# Recognition of a DUF1330 protein by a nanobody

A surface that mixes hydrocarbon with charge poses a double problem: a binder must cover the nonpolar groups while compensating the polar ones for the water they lose. The target here, a DUF1330 domain-containing protein from Gammaproteobacteria, presented such a surface across helices, strands and loops.

Target sequence: MNKKGYLLAELTITDPSVFYEDYMTKVKPILKKFEAKFLVATDSPEVIEGERVVPRVIFLEFSSVEKAREFYYSPEYEDIIDFRFKSSSAHLYILDGLPG

Starting nanobody (VHH): QVQLVESGGGLVQAGGSLRLSCAASGFTFSIIMMGWYRQAPGKQRELVAAITSGGVPNYGDSVKGRFTISRGNAKNTVYLQMNSLSVEDTAVYYCARVEYDPGDDWEEDYKVYWGQGTQVTVSS

Predicted complex (target, then binder):
């Protein structure tokens, strides 16, 4: 079974300058290195039910859940993750996909 | 090319109020976020307030409860209502705007634009 891995993030951006100019410019090449595929990247998700406000949703696909963990714990990401922490808050999940 | 123009700055006594506005000119794409930053002499530029395209505000700790960010009806204008001003609020205030940039290159998905700044001076 070739099960994919996923990363789902619900983000509230608290400092747009740091998030877009510092974090996003640095994380994009790292995501390319780990061959992450953007399934969703939106700054205006449509809330159908519930009262939680979710301003930004990111949904990534990796070749496996192990690859998703390798990205998140990589030295490259560790070097820049503080830009995300100081410019946003998040609920972030790594998810094991169902067998295809 | 987008240009951001701030207005509403000036000299005000402590305890007073000012309203800053920022309007964009030129062609715009999808606006993601707008905000206000400030820089006092000898200090780093700091976030004052930001607002998402959906209208969700966020404030720096030093201005919570005193400042209110809002958007105009047409989404081309952002306002900052500053109440209960103190000398610590003296700074150059900059408007900032994040737009989606749909250029031909994947790495240019977002672009941050900055205004020239407007001086706010609070006298004791």
């Amino acid at each position: 079974m070739n099960k994919k891995g996923y990363l789902l993030a619900e983000l509230t951006i608290t400092d747009p300058s740091v998030f877009y100019e510092d974090y996003m410019t640095k994380v994009k090449p790292i995501l390319k290195k780990f061959e992450a595929k953007f399934l969703v990247a939106t700054d205006s998700p449509e809330v159908i039910e519930g009262e939680r406000v979710v301003p930004r949703v990111i949904f990534l696909e990796f070749s496996s859940v192990e690859k998703a963990r390798e990205f998140y714990y990589s030295p490259e990401y560790e070097d820049i993750i503080d830009f995300r922490f100081k410019s946003s808050s998040a609920h972030l999940y790594i998810l094991d996909g169902l067998p295809g | 090319q987008v240009q951001l123009v701030e207005s509403g700055g000036g000299l005000v006594q402590a305890g007073g109020s000012l309203r800053l506005s920022c309007a964009a000119s030129g062609f715009t794409f999808s606006i993601i976020m707008m905000g206000w930053y400030r820089q006092a002499p000898g200090k780093q530029r700091e976030l004052v307030a930001a607002i998402t395209s959906g209208g969700v505000p966020n404030y720096g700790d030093s201005v919570k409860g005193r400042f209110t960010i809002s958007r105009g009806n047409a989404k081309n204008t952002v306002y900052l209502q500053m109440n209960s001003l103190s000398v610590e609020d003296t700074a150059v205030y900059y408007c900032a705007r994040v737009e989606y940039d749909p250029g031909d290159d994947w790495e240019e998905d977002y672009k941050v634009y900055w205004g020239q700044g407007t001086q706010v001076t609070v006298s004791s």

All structures and binding effects below were computed, and only experiments could confirm them. Numbering is sequential along each chain and follows no antibody scheme. Residues belong to the binder unless assigned to the target.

## The helical face and its neighboring loop

Trial 1 applied Met33Asp + Asn58Ile + Val112Phe to the starting design. Met33 in CDR1 had rested on target Ile13 and Pro16, Asn58 in CDR2 had hydrogen-bonded to the backbone of target Thr14, and Val112 in CDR3 had touched target Glu21. The calculation strongly disfavored the variant. No reliable pose emerged, although placing a carboxylate against hydrocarbon and removing a hydrogen-bonding amide were plausible costs.

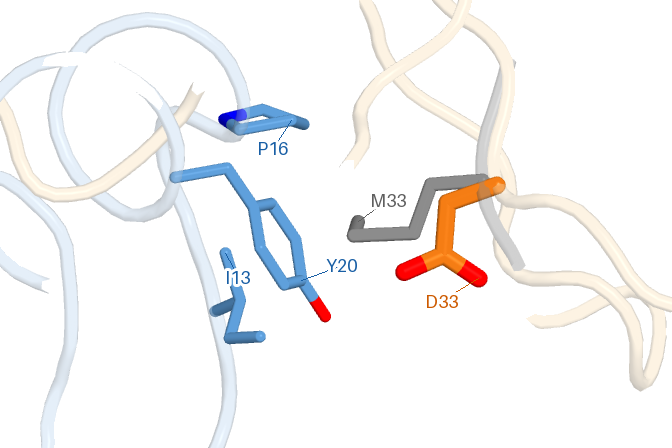
Met33Asp, overlaid on the earlier pose near target Ile13, Pro16 and Tyr20, with the old side chain gray, the new one orange and target residues blue. These views use one predicted model apiece and draw its polar contacts as dashes; the text goes by what most predictions agree on, which may be fewer bonds.

Trial 2 combined Ile32Val + Asp109Arg + Tyr110His. Ile32 had contacted target Tyr20 and Asp43, Asp109 had formed a salt bridge with target Lys28, and Tyr110 had lain against target Tyr20 while hydrogen-bonding to target Arg56. Predicted binding was reduced. The binder could not be placed with confidence, but reversing the charge opposite a lysine may have contributed.

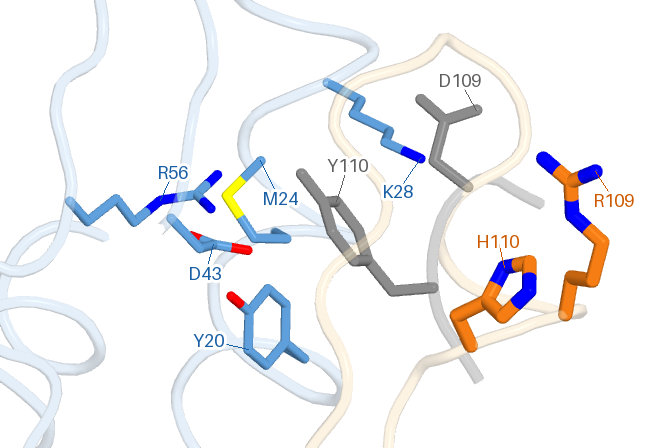
Tyr110His and Asp109Arg with target Tyr20, Lys28 and Arg56.

Trial 3 introduced Asn58Asp + Val98Leu + Trp106Met + Tyr110Asp. Asn58 had engaged target Thr14, Trp106 target Lys32, and both Val98 and Tyr110 target Tyr20. This variant greatly underperformed the starting design in silico. Its pose was also uncertain, so the loss of aromatic surface was only a possible explanation.

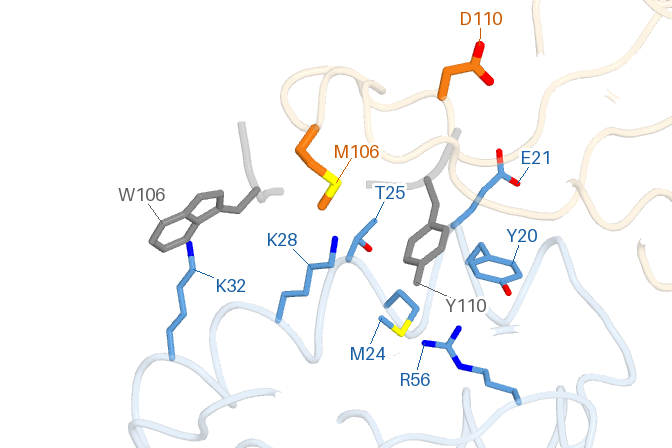
Trp106Met and Tyr110Asp, overlaid on the earlier pose near target Tyr20, Lys32 and Arg56.

## Between helix and strands

Trial 4 made Val56Ile + Glu108Trp + Tyr110Phe. Val56 had grazed target Val53, Glu108 had lacked a steady partner, and Tyr110 had spanned target Tyr20 and Arg56. Predicted binding improved, and the variant became the running best. Ile56 settled against target Val53 and Pro55. Trp108 met target Met24, Ala41 and Arg56, with its backbone hydrogen-bonded to target Lys28. Phe110 gave up the bond to target Arg56 and covered target Tyr20 and Met24. Fuller nonpolar packing probably helped, although no single mutation could be credited.

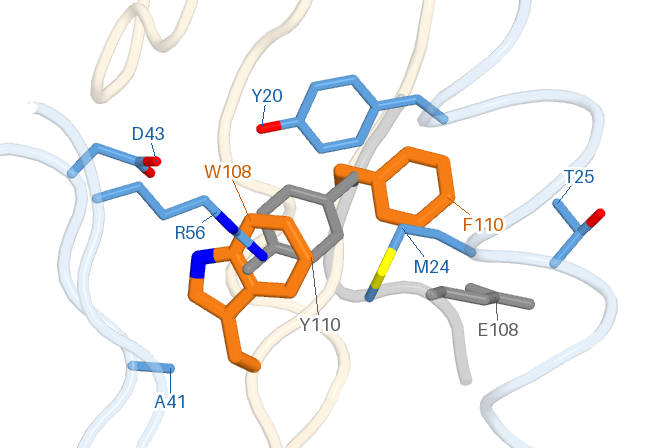
Glu108Trp and Tyr110Phe near target Tyr20, Met24, Ala41 and Arg56, with the old binder overlaid on the new pose.

Trial 5 tested Trp108Glu + Asp109Gln + Phe110Tyr, reverting both aromatic residues beside target Met24 and neutralizing the partner of target Lys28. The combination was predicted to be harmful. In a shifted pose, Glu108 had no stable contact, Gln109 only brushed target Thr25, and Tyr110 touched target Tyr20, Met24 and Lys28. Ile32 lost its packing, and Trp114 its hydrogen bond to target Glu21. New contacts elsewhere apparently did not repay these losses and the missing salt bridge.

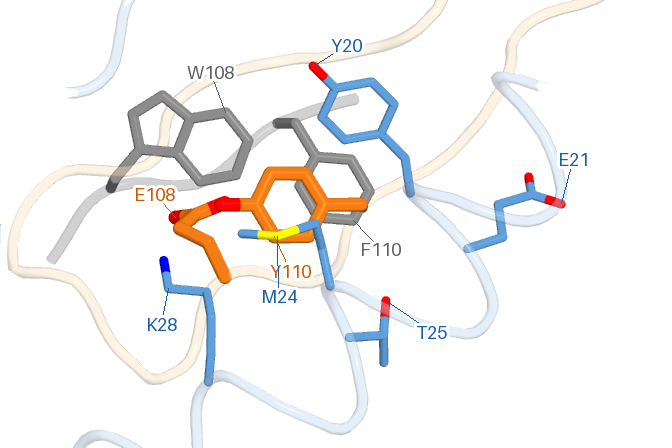
Phe110Tyr and Trp108Glu near target Tyr20, Met24 and Lys28, with the old binder overlaid on the new pose.

Trial 6 paired Met34Ser + Tyr100Arg, at CDR1 and CDR3 positions that had made no steady contact with the target. The calculation favored the pair, and both were carried forward. Neither new residue engaged the target consistently, so the contacts did not explain the gain.

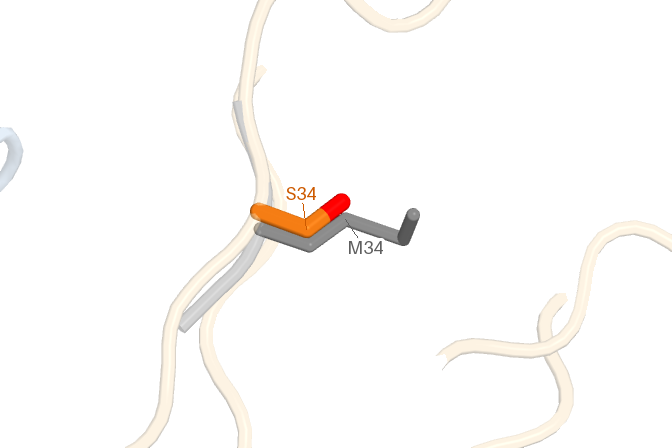
Met34Ser, with no target residue near enough to be drawn.

## The CDR3 footprint

Trial 7 introduced Met33Thr + Val98Leu + Trp106Phe. Met33 had covered target Ile13 and Pro16, Val98 had touched target Tyr20, and Trp106 by then lay among target Lys28, Leu31, Lys32 and Phe38. Predicted binding was sharply reduced. Thr33 no longer reached target Ile13, whereas Leu98 and Phe106 kept their predecessors' partners. The shorter reach at position 33 may have mattered, as may a poorer fit within the surviving contacts.

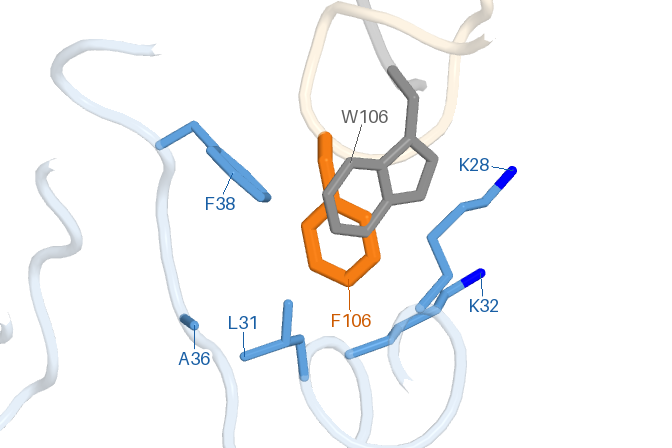
Trp106Phe with target Lys28, Leu31, Lys32 and Phe38.

Trial 8 combined Met33Phe + Ile56Met + Trp106Asp + Phe110Val. Met33 and Trp106 had the partners just described, Ile56 had met target Val53 and Pro55, and Phe110 had covered target Tyr20, Met24 and Thr25. The set was expected to reduce affinity. Met56 and Asp106 made only glancing contacts, and Val110 retained just target Tyr20. This lost packing seemingly outweighed gains that included Phe33 reaching target Tyr20 and Arg100 pairing with target Asp43.

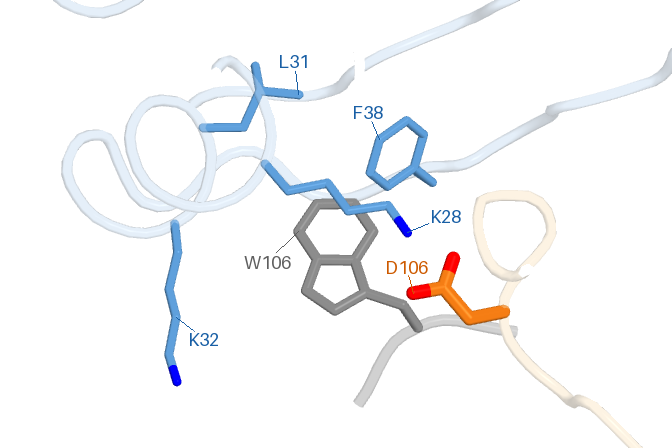
Trp106Asp with target Lys28, Leu31, Lys32 and Phe38.

Trial 9 made Val98Leu + Asp105Glu + Phe110Met. Val98 and Phe110 had shared target Tyr20, while Asp105 had formed a salt bridge with target Lys32. The variant underperformed by a wide margin in silico. Leu98 and Met110 touched only target Tyr20, Glu105 lost the bridge, and Ile56 left target Pro55. Preserving charge or hydrophobicity was apparently insufficient when length and shape changed.

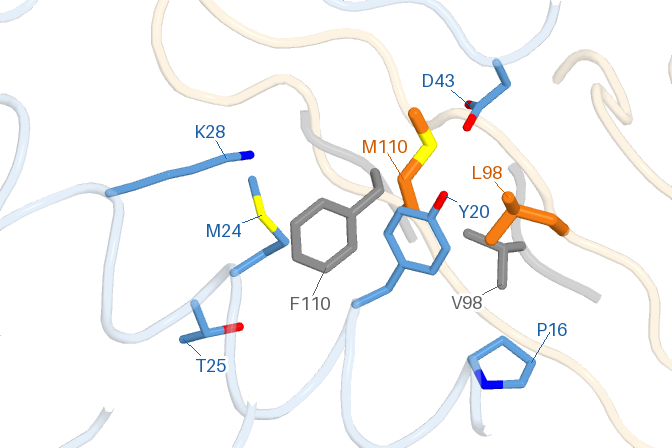
Phe110Met and Val98Leu with target Pro16, Tyr20, Met24 and Thr25.

Trial 10 tested Ser34Thr + Asn58Thr + Trp108Glu + Phe110Tyr. Ser34 had no regular partner, Asn58 had bonded to target Thr14, Trp108 now rested on target Phe38 and Ala41, and Phe110 covered the helical patch around target Met24. The calculation disfavored the set. Thr34 remained unengaged, Thr58 touched target Thr12 without the hydrogen bond, and Glu108 made only a backbone bond to target Lys28. Tyr110 bonded to target Arg56 but left target Met24 and Thr25, suggesting that the new polar contacts did not offset the losses.

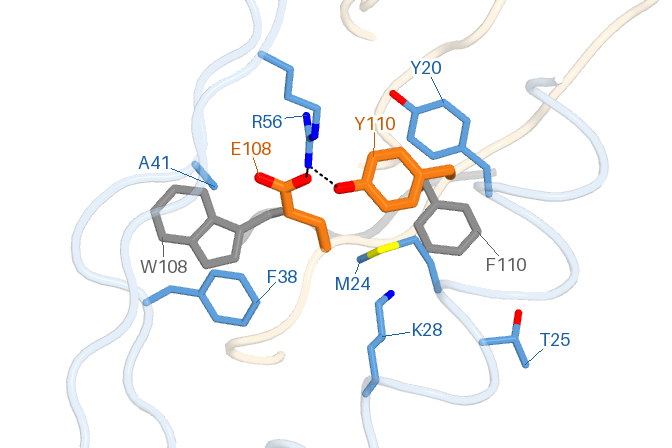
Phe110Tyr and Trp108Glu with target Tyr20, Met24, Phe38, Ala41 and Arg56.

Trial 11 introduced Ile31Ser + Pro57Ala + Asp101Leu + Trp108Glu. Of the old residues, only Trp108 had steady contacts, with target Phe38 and Ala41. The combination was expected to enhance affinity and became the running best. Ser31, Ala57 and Leu101 found no lasting partners. Glu108 kept the packing, bonded through its backbone to target Lys28, and formed a salt bridge with target Arg56. Arg100 paired with target Asp43, and Trp106 moved onto target Lys37.

Glu108 also lay near the like charge of target Asp43, and Arg100 near that of target Arg56, so these charges may have balanced as a cluster. Glutamate had not made this bridge in the earlier designs, which suggested that its value depended on its surroundings.

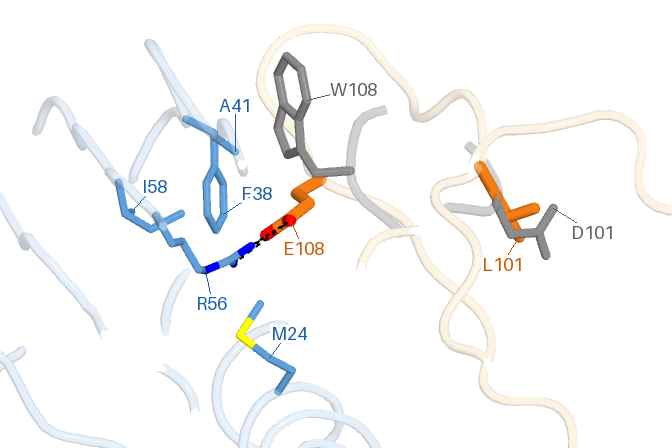
Trp108Glu and Asp101Leu with target Met24, Phe38, Ala41, Arg56 and Ile58.

## The CDR2 edge and the helical patch

Trial 12 paired Asn58Thr + Phe110Tyr. Asn58 had held the backbone of target Thr14, and Phe110 had covered target Tyr20, Met24 and Thr25. The pair was predicted to be very harmful. Thr58 touched target Thr14 without hydrogen-bonding, while Tyr110 exchanged target Met24 and Thr25 for a bond to target Arg56. Either change could have been responsible.

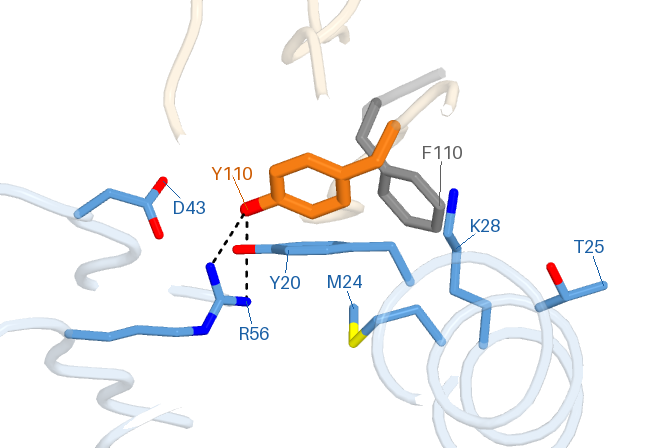
Phe110Tyr with target Tyr20, Met24, Thr25 and Arg56.

Trial 13 combined Met33Gln + Gly54Arg + Ile56Val + Ala57Pro. Met33 had lain on target Ile13 and Pro16, and Ile56 on target Val53 and Pro55; the other two had no steady partners. Predicted binding was reduced. Arg54 hydrogen-bonded to target Ser44, but Gln33, Val56 and Pro57 merely skimmed the surface. The pose shifted, and framework Tyr37 lost its hydrogen bonds to target Asp15 and Ser17. The new peripheral contact probably could not compensate.

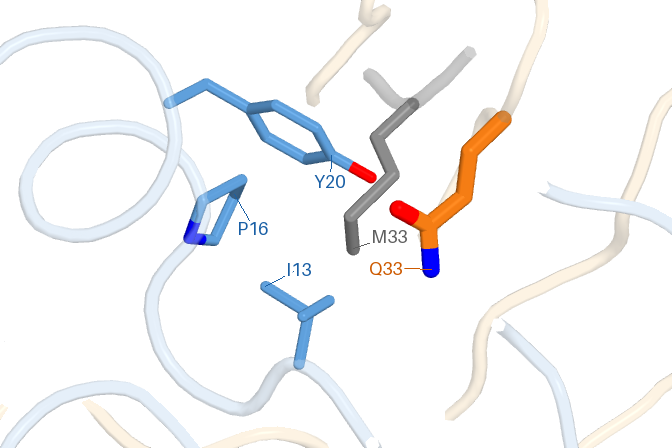
Met33Gln with target Ile13, Pro16 and Tyr20.

Trial 14 made Ile56Val + Asn58Val + Leu101Asp + Phe110Tyr. Ile56 and Asn58 had engaged target loops, Phe110 the helical patch, and Leu101 nothing consistently. The calculation strongly disfavored the result. Val56 kept only target Pro55, Val58 lacked the hydrogen bond, and Asp101 remained unengaged. Tyr110 reached target Arg56 but left target Thr25, and Arg100 lost its salt bridge. The cost may thus have been spread across the interface.

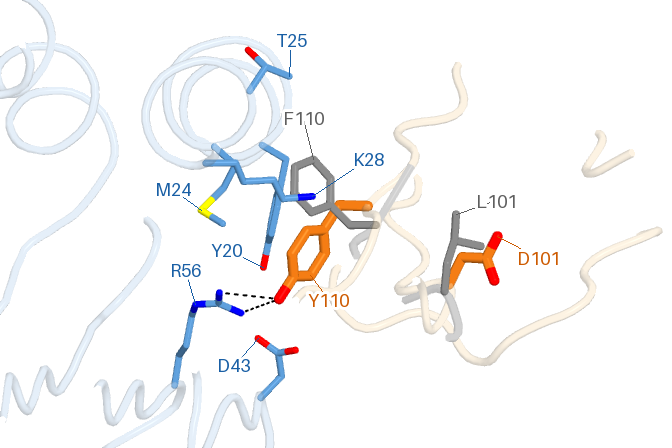
Phe110Tyr and Leu101Asp with target Tyr20, Met24, Asp43 and Arg56.

Trial 15 tested Asn58Leu + Phe110Lys, replacing the amide at target Thr14 and the ring on the helical patch. A large reduction in affinity was expected. The binder shifted, with Leu58 on target Pro55 and Lys110 on target Tyr20, close to target Arg56. Repulsion between the positive charges plausibly compounded the lost hydrogen bond and packing.

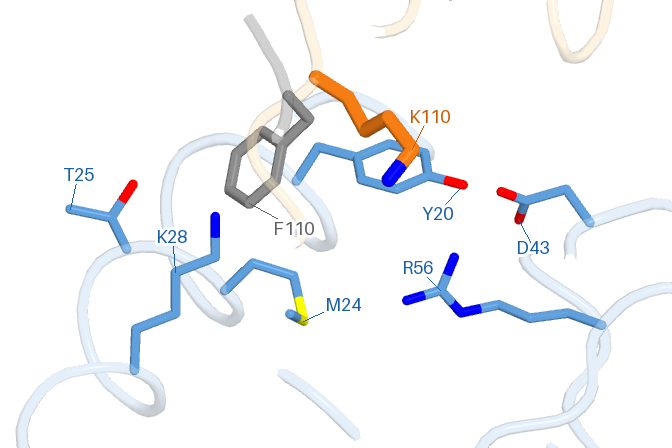
Phe110Lys with target Tyr20, Met24, Lys28 and Arg56.

Trial 16 introduced Ile56Val + Arg100Tyr + Phe110Tyr. Ile56 and Phe110 had supplied nonpolar packing, while Arg100 had paired with target Asp43 and bonded to the backbone of target Ala41. The variant underperformed the running best in silico. Val56 scarcely reached target Val53, Tyr100 had no steady contact, and Tyr110 again traded target Thr25 for target Arg56. Losses of both packing and charge pairing probably contributed.

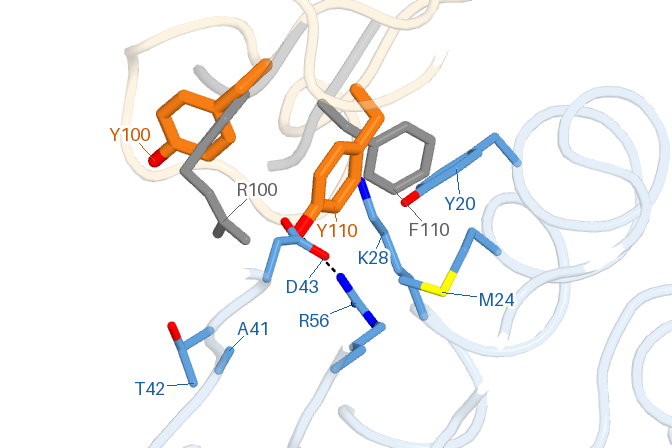
Phe110Tyr and Arg100Tyr with target Tyr20, Ala41, Asp43 and Arg56.

Trial 17 paired Asn58Val + Phe110Tyr, again altering the partners of target Thr14 and the helical patch. Predicted binding was greatly reduced. Val58 only brushed target Thr12, Ile13 and Thr14, while Tyr110 touched target Tyr20 and Met24 and bonded to target Arg56. Trp106 lost its contact with target Lys37 and its backbone bond to target Phe38. The milder result of trial 16, which kept Asn58, suggested a role for that amide without isolating it.

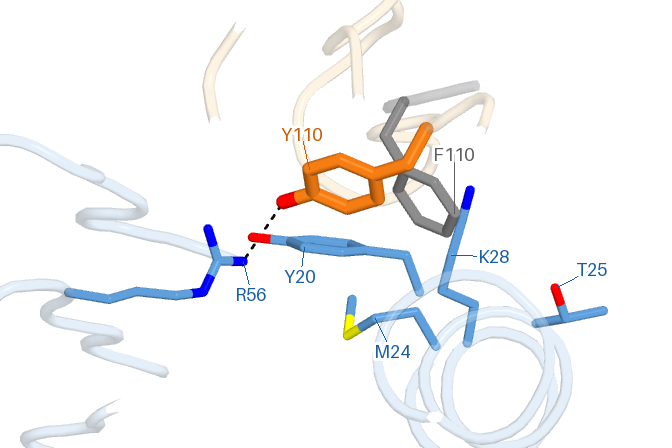
Phe110Tyr with target Tyr20, Met24, Thr25, Lys28 and Arg56.

## The interface as a whole

The best design came from trial 11 and differed from the start by Ile31Ser + Met34Ser + Val56Ile + Pro57Ala + Tyr100Arg + Asp101Leu + Tyr110Phe. It far outperformed the starting design in silico, and its interface was modelled with moderate confidence.

Final sequence: QVQLVESGGGLVQAGGSLRLSCAASGFTFSSIMSGWYRQAPGKQRELVAAITSGGIANYGDSVKGRFTISRGNAKNTVYLQMNSLSVEDTAVYYCARVERLPGDDWEEDFKVYWGQGTQVTVSS

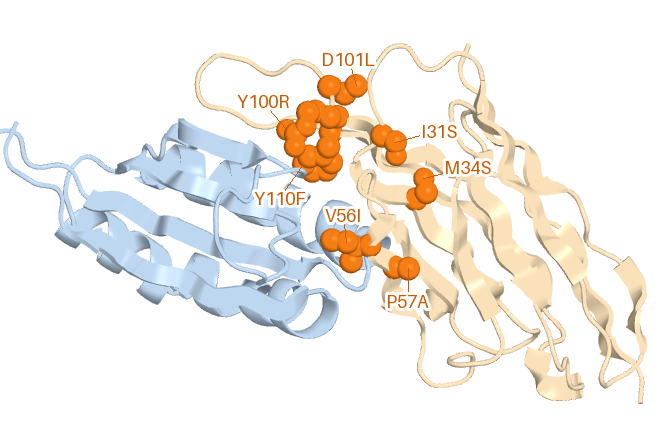
The final complex, with the target pale blue, the binder pale orange and side chains that differ from the start shown as orange spheres.

Because mutations always came in groups, preferences at individual positions were inferences. The predictions favored nonpolar side chains of suitable reach and shape: Phe110 on target Tyr20, Met24 and Thr25, Met33 on target Ile13 and Pro16, Ile56 on target Val53 and Pro55, and Ile32 and Val98 beside target Tyr20. Trp106 lay along the strand at target Lys37 to Leu39.

Around this packing, the predictions favored the Asn58 amide at the backbone of target Thr14, and the best design retained framework hydrogen bonds from Tyr37 and Trp114. Its charges were complementary, with Asp109 facing target Lys28, Arg100 facing target Asp43 and, in this context, Glu108 facing target Arg56.

The calculations argued against replacing Met33, Asn58, Trp106 or Asp109, shortening Ile56, or enlarging Val98 to leucine. They also disfavored every combination that replaced Phe110, even when tyrosine offered a hydrogen bond in return.